# Side-chain swaps in a minibinder against an Allobaculum PaaI family thioesterase

Target, a PaaI family thioesterase from Allobaculum: MKDHSRSYEKTIEFINTHNPFLKENGLAITALSDGHACAELNATASLTNIYGMVHGGVLATLADMAAGVCATADGGQVVTLSSSMNCLSAAKPGRLTAEASRIHAGKSTGVYTVEIFDETGKRIAQGTFTMFFLHDKFQGFSVLQENEKRFGSEPDPESSSDPE

Starting minibinder: SRSGRVFTPEERDLIGMAAVAIYLRLRRNGASDAEIRRALMKFIRKYGNLEDVLDYLREVEEDDVLELLLSN

Predicted structure:
Amino acid sequence: MKDHSRSYEKTIEFINTHNPFLKENGLAITALSDGHACAELNATASLTNIYGMVHGGVLATLADMAAGVCATADGGQVVTLSSSMNCLSAAKPGRLTAEASRIHAGKSTGVYTVEIFDETGKRIAQGTFTMFFLHDKFQGFSVLQENEKRFGSEPDPESSSDPE
Amino acid sequence: SRSGRVFTPEERDLIGMAAVAIYLRLRRNGASDAEIRRALMKFIRKYGNLEDVLDYLREVEEDDVLELLLSN
């Protein structure tokens, strides 16, 4: 049974190297395997709300990234179709780890659970993410020219992507 | 599109990564070797090129996918 470990390692390296949003915001993919992914965030005080707690949207972003990389390895380029998060405990600044697990990966969609833990192992949040596989959407653009130059943000630009 | 355009190393890697992911998804969903080969070739011809994907597959040691694409 092939474990695909070199392919997963290359995927981690690629994402961590070529996504400046991750680097600039203290985010990294730390593990990837069949149906599992881990990401971490080093949350600074700048990501806290007026009560000193990490914003729920930041937690959702970390979780979406972990689920997204897990889904990308399952079926190619994805977008989040829907998600649900429960913030179970206050998160203080520090290292937060998201662990994503595949529940289902079908022809067009995948469903993933994510749990977020703080440095002590306390569960901060959990959620469920439904991902849509965009294998047909590659057909609509040169994904690498657009995505790399835009840090995964799309799609606005235009200077770099217009074919003649 | 332009089938002869030159791809950057990053473009080659992303297409190769996508090809492996498509293979794994179709295998997980019970597709036959012939069905997978057909789908992979369609994807590769549309978005990349075979030589680059084969080079990627060799680099990441995805021997089963490599053998599938090289079979007649």
């Amino acid at each position: 049974m092939k474990d695909h470990s070199r392919s997963y390692e290359k995927t981690i390296e690629f994402i961590n190297t070529h996504n400046p949003f991750l680097k600039e915001n203290g985010l990294a993919i730390t593990a990837l395997s069949d149906g599992h992914a881990c990401a971490e965030l080093n949350a600074t005080a700048s990501l806290t709300n007026i009560y000193g707690m990490v914003h729920g949207g930041v937690l959702a972003t970390l979780a979406d990234m972990a689920a997204g990389v897990c889904a990308t390895a399952d079926g190619g380029q994805v977008v989040t179709l829907s998600s649900s998060m429960n913030c179970l405990s206050a998160a203080k600044p520090g290292r937060l780890t998201a662990e994503a697990s595949r529940i289902h990966a079908g022809k067009s969609t995948g469903v993933y659970t994510v749990e977020i833990f703080d440095e002590t192992g306390k569960r901060i949040a959990q959620g469920t993410f439904t991902m849509f596989f965009l294998h047909d959407k590659f057909q609509g653009f040169s994904v690498l020219q657009e995505n790399e130059k835009r840090f995964g943000s799309e799609p606005d630009p235009e200077s770099s992507s217009d074919p003649e | 599109s332009r089938s002869g355009r030159v791809f950057t190393p990053e473009e080659r890697d992303l297409i190769g990564m996508a090809a492996v992911a498509i293979y794994l998804r179709l295998r997980r969903n019970g597709a036959s070797d012939a069905e997978i080969r057909r789908a992979l070739m369609k994807f590769i011809r549309k978005y990349g090129n075979l030589e680059d994907v084969l080079d990627y597959l060799r680099e990441v040691e995805e021997d089963d996918v490599l053998e599938l694409l090289l079979s007649n």

All structures and binding outcomes here were predicted by computer, and none was measured.

Step 1. The swaps D13->V, L14->E and E62->L were predicted to bind far worse than the starting design, which served as the template. Binder D13 had formed a salt bridge with target K10, binder L14 had rested against target F14 and L144, and binder E62 had hydrogen-bonded to target H4. The variant could not be placed reliably. Lost polar partners and a charge in a greasy patch were both plausible causes.

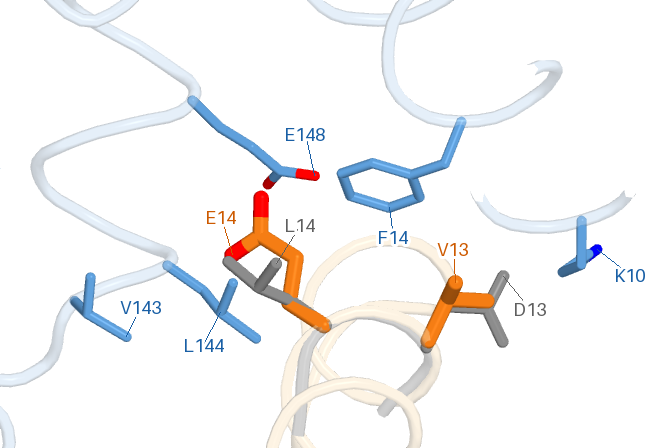
L14->E and D13->V overlaid on the template's pose near target K10, F14 and L144, with old side chains gray, new ones orange and target residues blue. These views use one predicted model apiece and draw its polar contacts as dashes; the text goes by what most predictions agree on, which may be fewer bonds.

Step 2. Combining F43->W, E61->K and E62->W ranked far lower and gave no dependable binding geometry. In the template, helix 2 residue F43 had met target F138, while loop residues E61 and E62 had paired with target R6 and H4, respectively. Charge reversal or the bulky tryptophans may have disrupted these contacts.

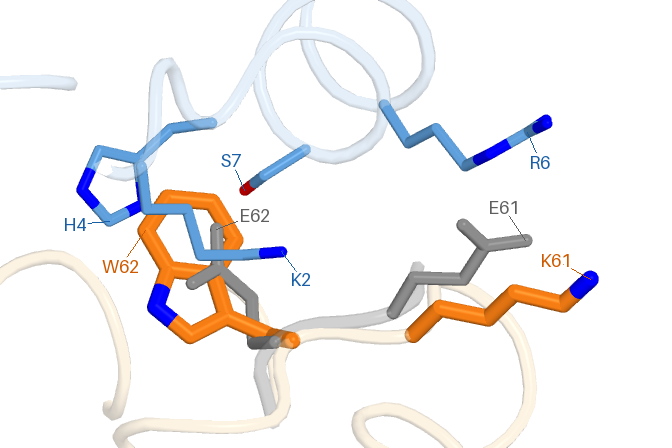
E62->W and E61->K overlaid on the template's pose beside target K2, H4, R6 and S7.

Step 3. Together, E59->K, V60->H and E61->G were expected to reduce affinity sharply. This stretch, where binder helix 3 runs into a loop, had made salt bridges to target K10 and R6, with its valine against target S7 and K10. No clear pose emerged, possibly because the acids facing this basic surface were gone.

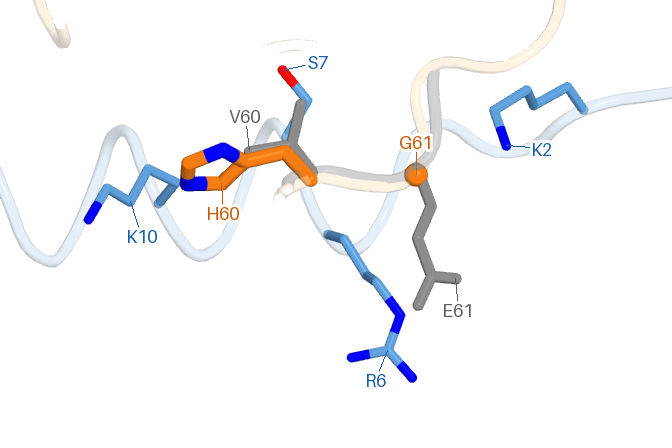
V60->H and E61->G overlaid on the template's pose near target R6, S7 and K10.

Step 4. A variant with K46->E, V60->A and E62->H was predicted to bind much worse, and its placement was uncertain. Binder K46 had only grazed target Q139. The likelier causes were therefore reduced packing at binder position 60 and loss of the glutamate facing target H4, although neither was isolated.

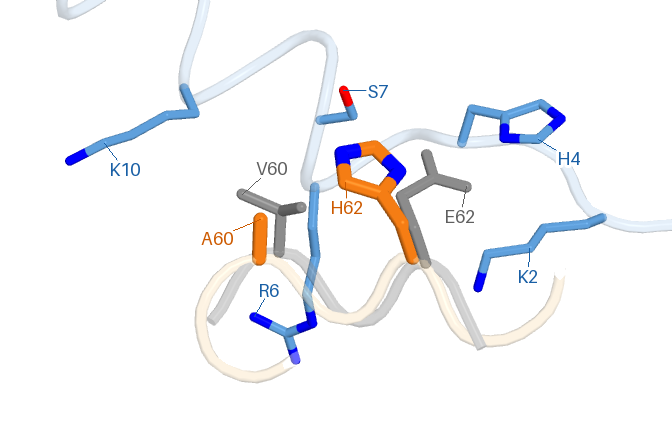
E62->H and V60->A overlaid on the template's pose near target H4, S7 and K10.

Step 5. On its own, E59->K was predicted to be strongly deleterious. It replaced the helix 3 salt bridge partner of target K10 with another positive charge, and no reliable complex resulted. This suggested that charge matching mattered here, and that this swap could have sufficed for the loss in step 3.

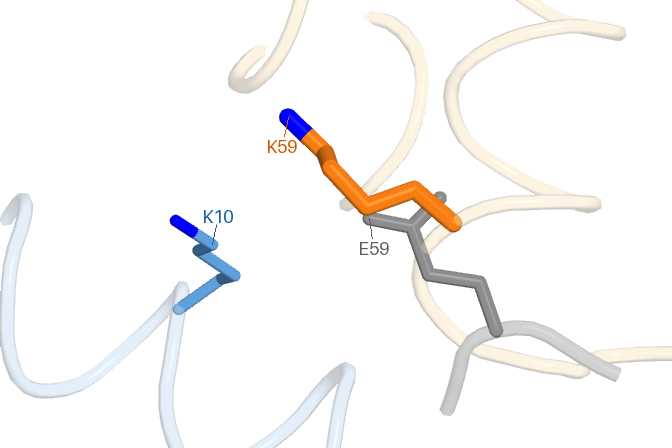
E59->K beside target K10.

Step 6. The set K46->Y, V60->R and E62->Q ranked far below the template, without a settled pose. Arginine would have brought bulk and positive charge to where binder V60 had touched target K10, while glutamine removed the negative charge near target H4. Either could have hurt, and the tyrosine's share was unknown.

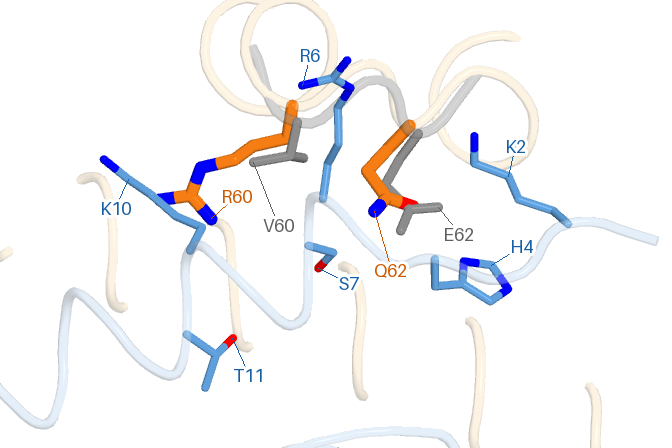
E62->Q and V60->R overlaid on the template's pose near target H4, R6, S7 and K10.

Step 7. The helix 1 swap E10->A was expected to enhance affinity and became the template. The glutamate had lain against target F14 and H18 without a salt bridge, whereas alanine only brushed them and target L144. Elsewhere, binder F7 and E11 gained packing with target F141, and E11 gained a hydrogen bond to target Q145. Removing a charge from an aromatic surface may have let this end of the helix settle better.

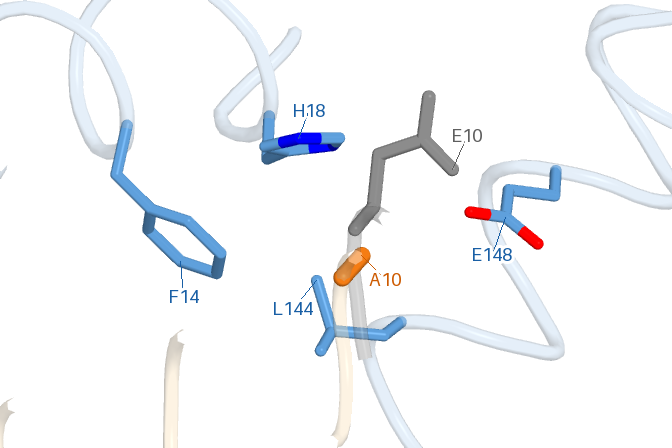
E10->A with target F14, H18, L144 and E148.

Step 8. Next door, E11->K was predicted to bind worse. Lysine formed a salt bridge with target E148 but gave up the glutamate's contacts with target F141 and Q145. Binder F7, L14 and R25 also lost contacts with target F141, G140 and G75, respectively. The new ion pair apparently did not repay these losses.

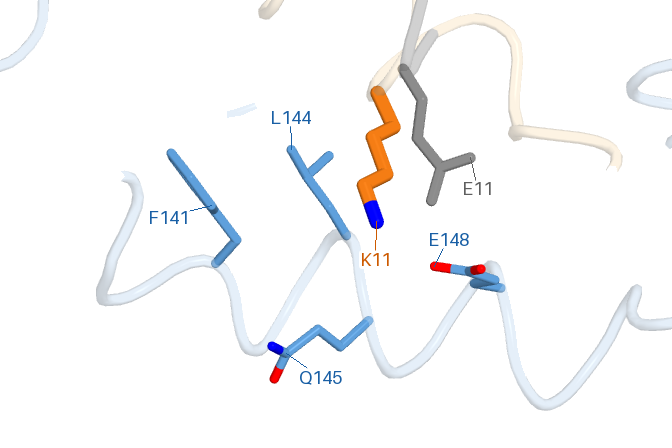
E11->K with target F141, L144, Q145 and E148.

Step 9. Taken together, L24->N, Y47->N and D64->E were predicted to be neutral, so the template stayed. Binder position 24 left target H4 to skim target A73 and D74. Binder position 47 lost its hydrogen bond to the target D136 backbone and most of its contact with target F138. Binder E64 reached target K2, and binder E62 gained a hydrogen bond to target S7 as binder E61 lost its bond to K2. Gains and losses may have cancelled.

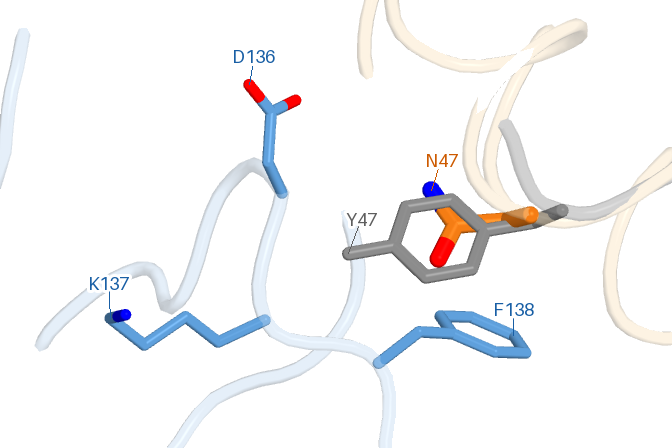
Y47->N with target D136, K137 and F138.

Step 10. With A18->D, A21->E and Y47->F, the design ranked far lower and had no trustworthy pose. Binder A18 had sat near target F138, and binder A21 against target A73 and G75, so larger, charged groups probably fitted poorly there. Phenylalanine also lacked the hydroxyl that had bonded to the target D136 backbone.

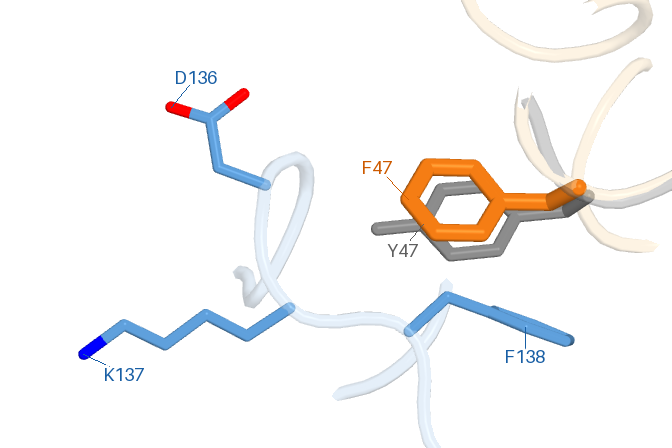
Y47->F overlaid on the template's pose beside target D136, K137 and F138.

Step 11. Introducing A10->V, L14->W and Y56->E was expected to reduce affinity greatly. Binder L14 had nestled among target F14, F138, G140 and L144, where tryptophan may have been too large. The other swaps enlarged the side chain near target H18 and removed the ring lying against target K10. The variant's position was unresolved, and the effects could not be separated.

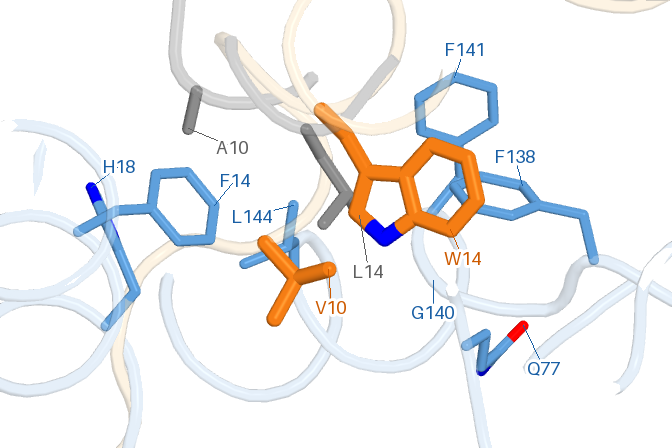
L14->W and A10->V overlaid on the template's pose among target F14, H18, F138, G140 and L144.

Step 12. The single loop swap E61->R was predicted to bind far worse. Glutamate had packed against target R6 and formed a salt bridge with it. Setting arginine against arginine probably introduced repulsion, consistent with step 2, though there was no credible pose to inspect.

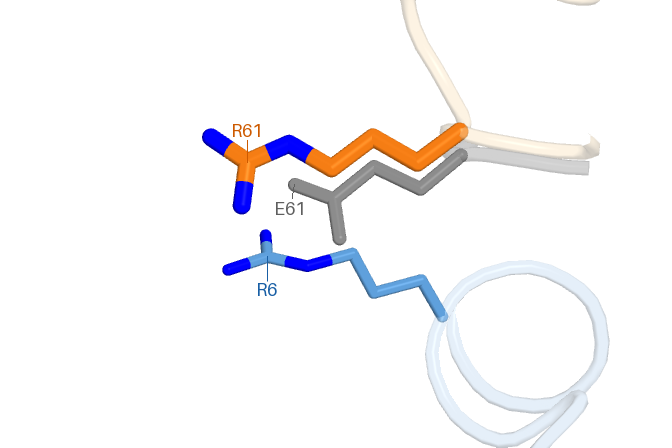
E61->R overlaid on the template's pose beside target R6.

Step 13. In helix 2, F43->L was predicted to be highly deleterious and left the binding mode undefined. The phenylalanine had leaned on target F138. Leucine is also hydrophobic, so the ring's size or flat shape seemed to matter, either for that contact or for supporting the binder's own fold.

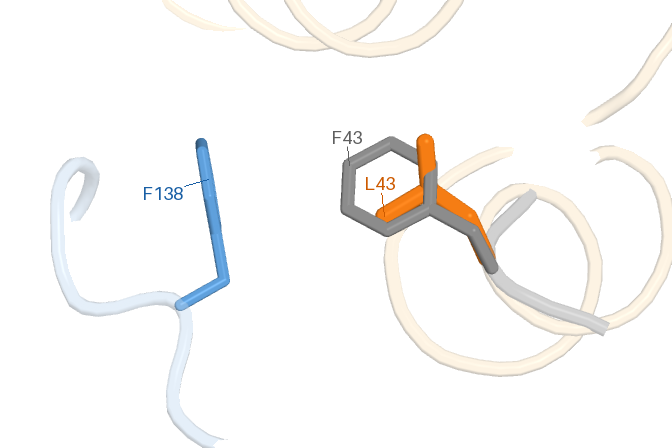
F43->L overlaid on the template's pose beside target F138.

Step 14. The helix 1 swaps A18->T, A21->G and L24->N ranked higher and joined E10->A in the template. Threonine packed against target F138, which alanine had hardly reached. Glycine lay lightly along target residues T72 to G76, and asparagine traded leucine's contact with target H4 for a hydrogen bond to the target A73 backbone. As in step 9, binder E62 gained a bond to target S7 and binder E61 lost one to target K2. Binder N24 had lacked its hydrogen bond in that step, so glycine may have allowed a closer approach, but no single swap could be credited.

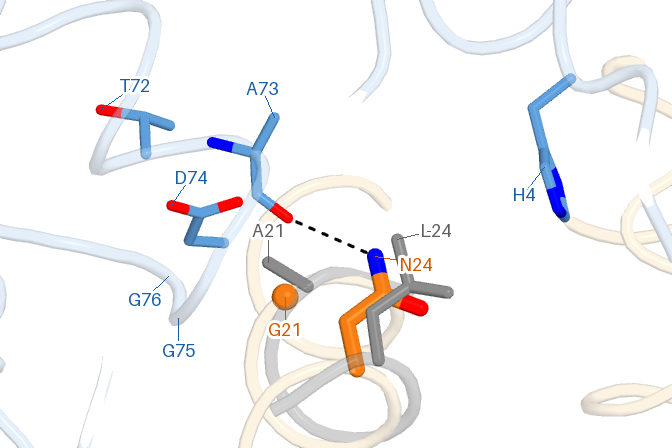
A21->G and L24->N with target H4 and T72 to G76.

Step 15. A design carrying E11->I, V20->P and R28->E was predicted to bind much worse and could not be positioned with confidence. Binder R28 had held target D74 through a salt bridge and a bond to its backbone, and glutamate would be expected to repel that acid. Proline could also have distorted helix 1, while the effect of isoleucine near target F141 remained unknown.

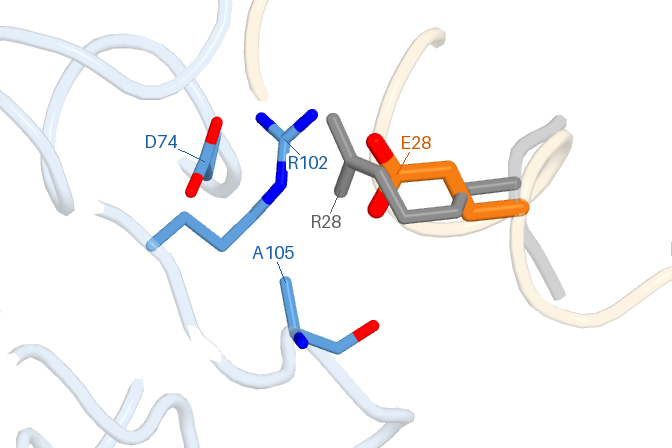
R28->E overlaid on the template's pose near target D74, R102 and A105.

Step 16. Alone, Y56->E in helix 3 ranked far lower. Tyrosine's packing against target K10 gave way to a salt bridge, while binder I15 lost contact with target F138 and binder L14 picked up target F141. A ring along the lysine's hydrocarbon stem was apparently worth more than another acid, perhaps because binder D13 and E59 already met that charge.

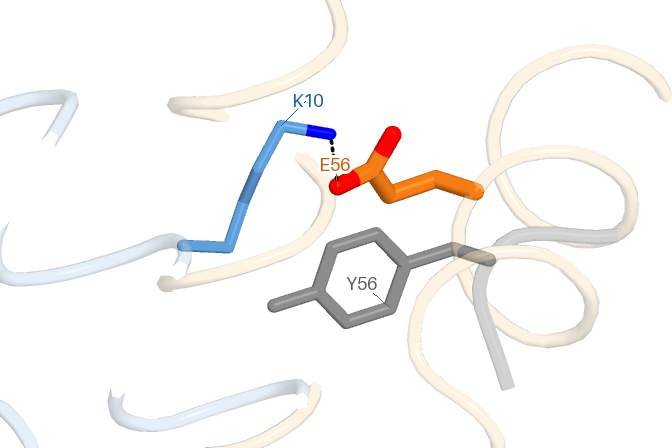
Y56->E beside target K10.

Step 17. The combination of N29->F, Y47->F and E59->D was expected to reduce affinity. The phenylalanines kept the packing at their positions but lost hydrogen bonds to the target backbone at G106 and D136, respectively. The shorter aspartate touched target F14 instead of pairing with target K10, and binder E62 lost packing against target H4. The missing polar contacts were a likely collective cause.

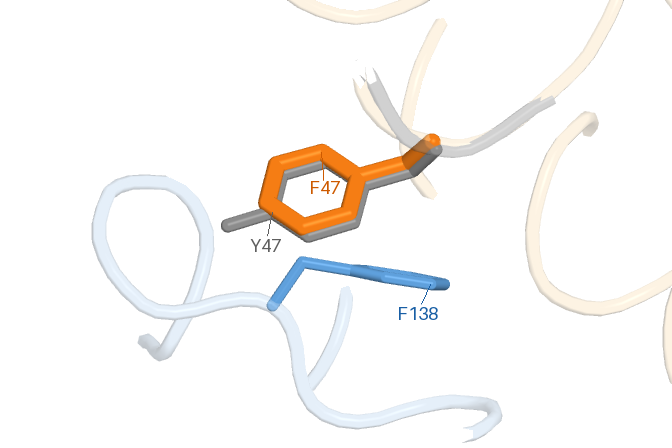
Y47->F beside target F138, with the template overlaid on the variant's pose.

Step 18. In helix 1, G21->L was predicted to be strongly deleterious. Leucine pressed against target T72, A73 and G76, which glycine had only skimmed, and the binder shifted. Binder N24 and R25 lost hydrogen bonds to the target backbone at A73 and D74, and binder A10 no longer packed against target H18. The larger side chain seemingly wedged the helix away, in keeping with step 10.

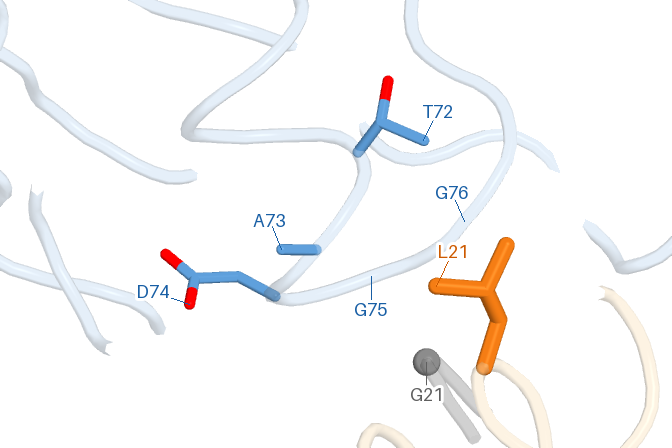
G21->L with target T72, A73, D74, G75 and G76.

The best design was the template from step 14, carrying E10->A, A18->T, A21->G and L24->N. It was predicted to bind far better than the start, and its interface was modelled with confidence.

Final minibinder: SRSGRVFTPAERDLIGMTAVGIYNRLRRNGASDAEIRRALMKFIRKYGNLEDVLDYLREVEEDDVLELLLSN

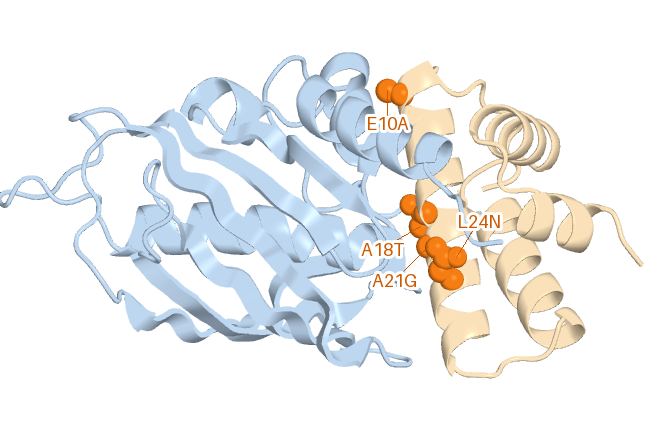
The final complex, with the target pale blue, the binder pale orange and side chains that differ from the start as orange spheres.

The predictions favored a binder that covered the target's phenylalanines with well-fitted, mostly nonpolar groups. Binder L14 and M17 met target F14, binder L14, I15, T18, F43 and Y47 surrounded target F138, and binder F7, E11 and I15 reached target F141. Position 43 preferred phenylalanine to leucine, position 10 alanine to glutamate, and position 11 glutamate to lysine. Binder Y47 was replaceable in one combination.

Against the target's basic N-terminal helix, the predictions favored glutamates at binder positions 59 and 61, paired with target K10 and R6, and tyrosine at binder position 56. Binder D13 and E62 added polar contacts, though they were changed only in groups. Along target T72 to G76, the preferred arrangement was a very small residue at binder position 21, followed by N24, R25, R28 and N29 bonding to the target backbone there and at G106 and K107.

The changes to avoid were positive charges facing target R6 or K10, bulk at binder position 21, and new salt bridges bought at the cost of existing packing.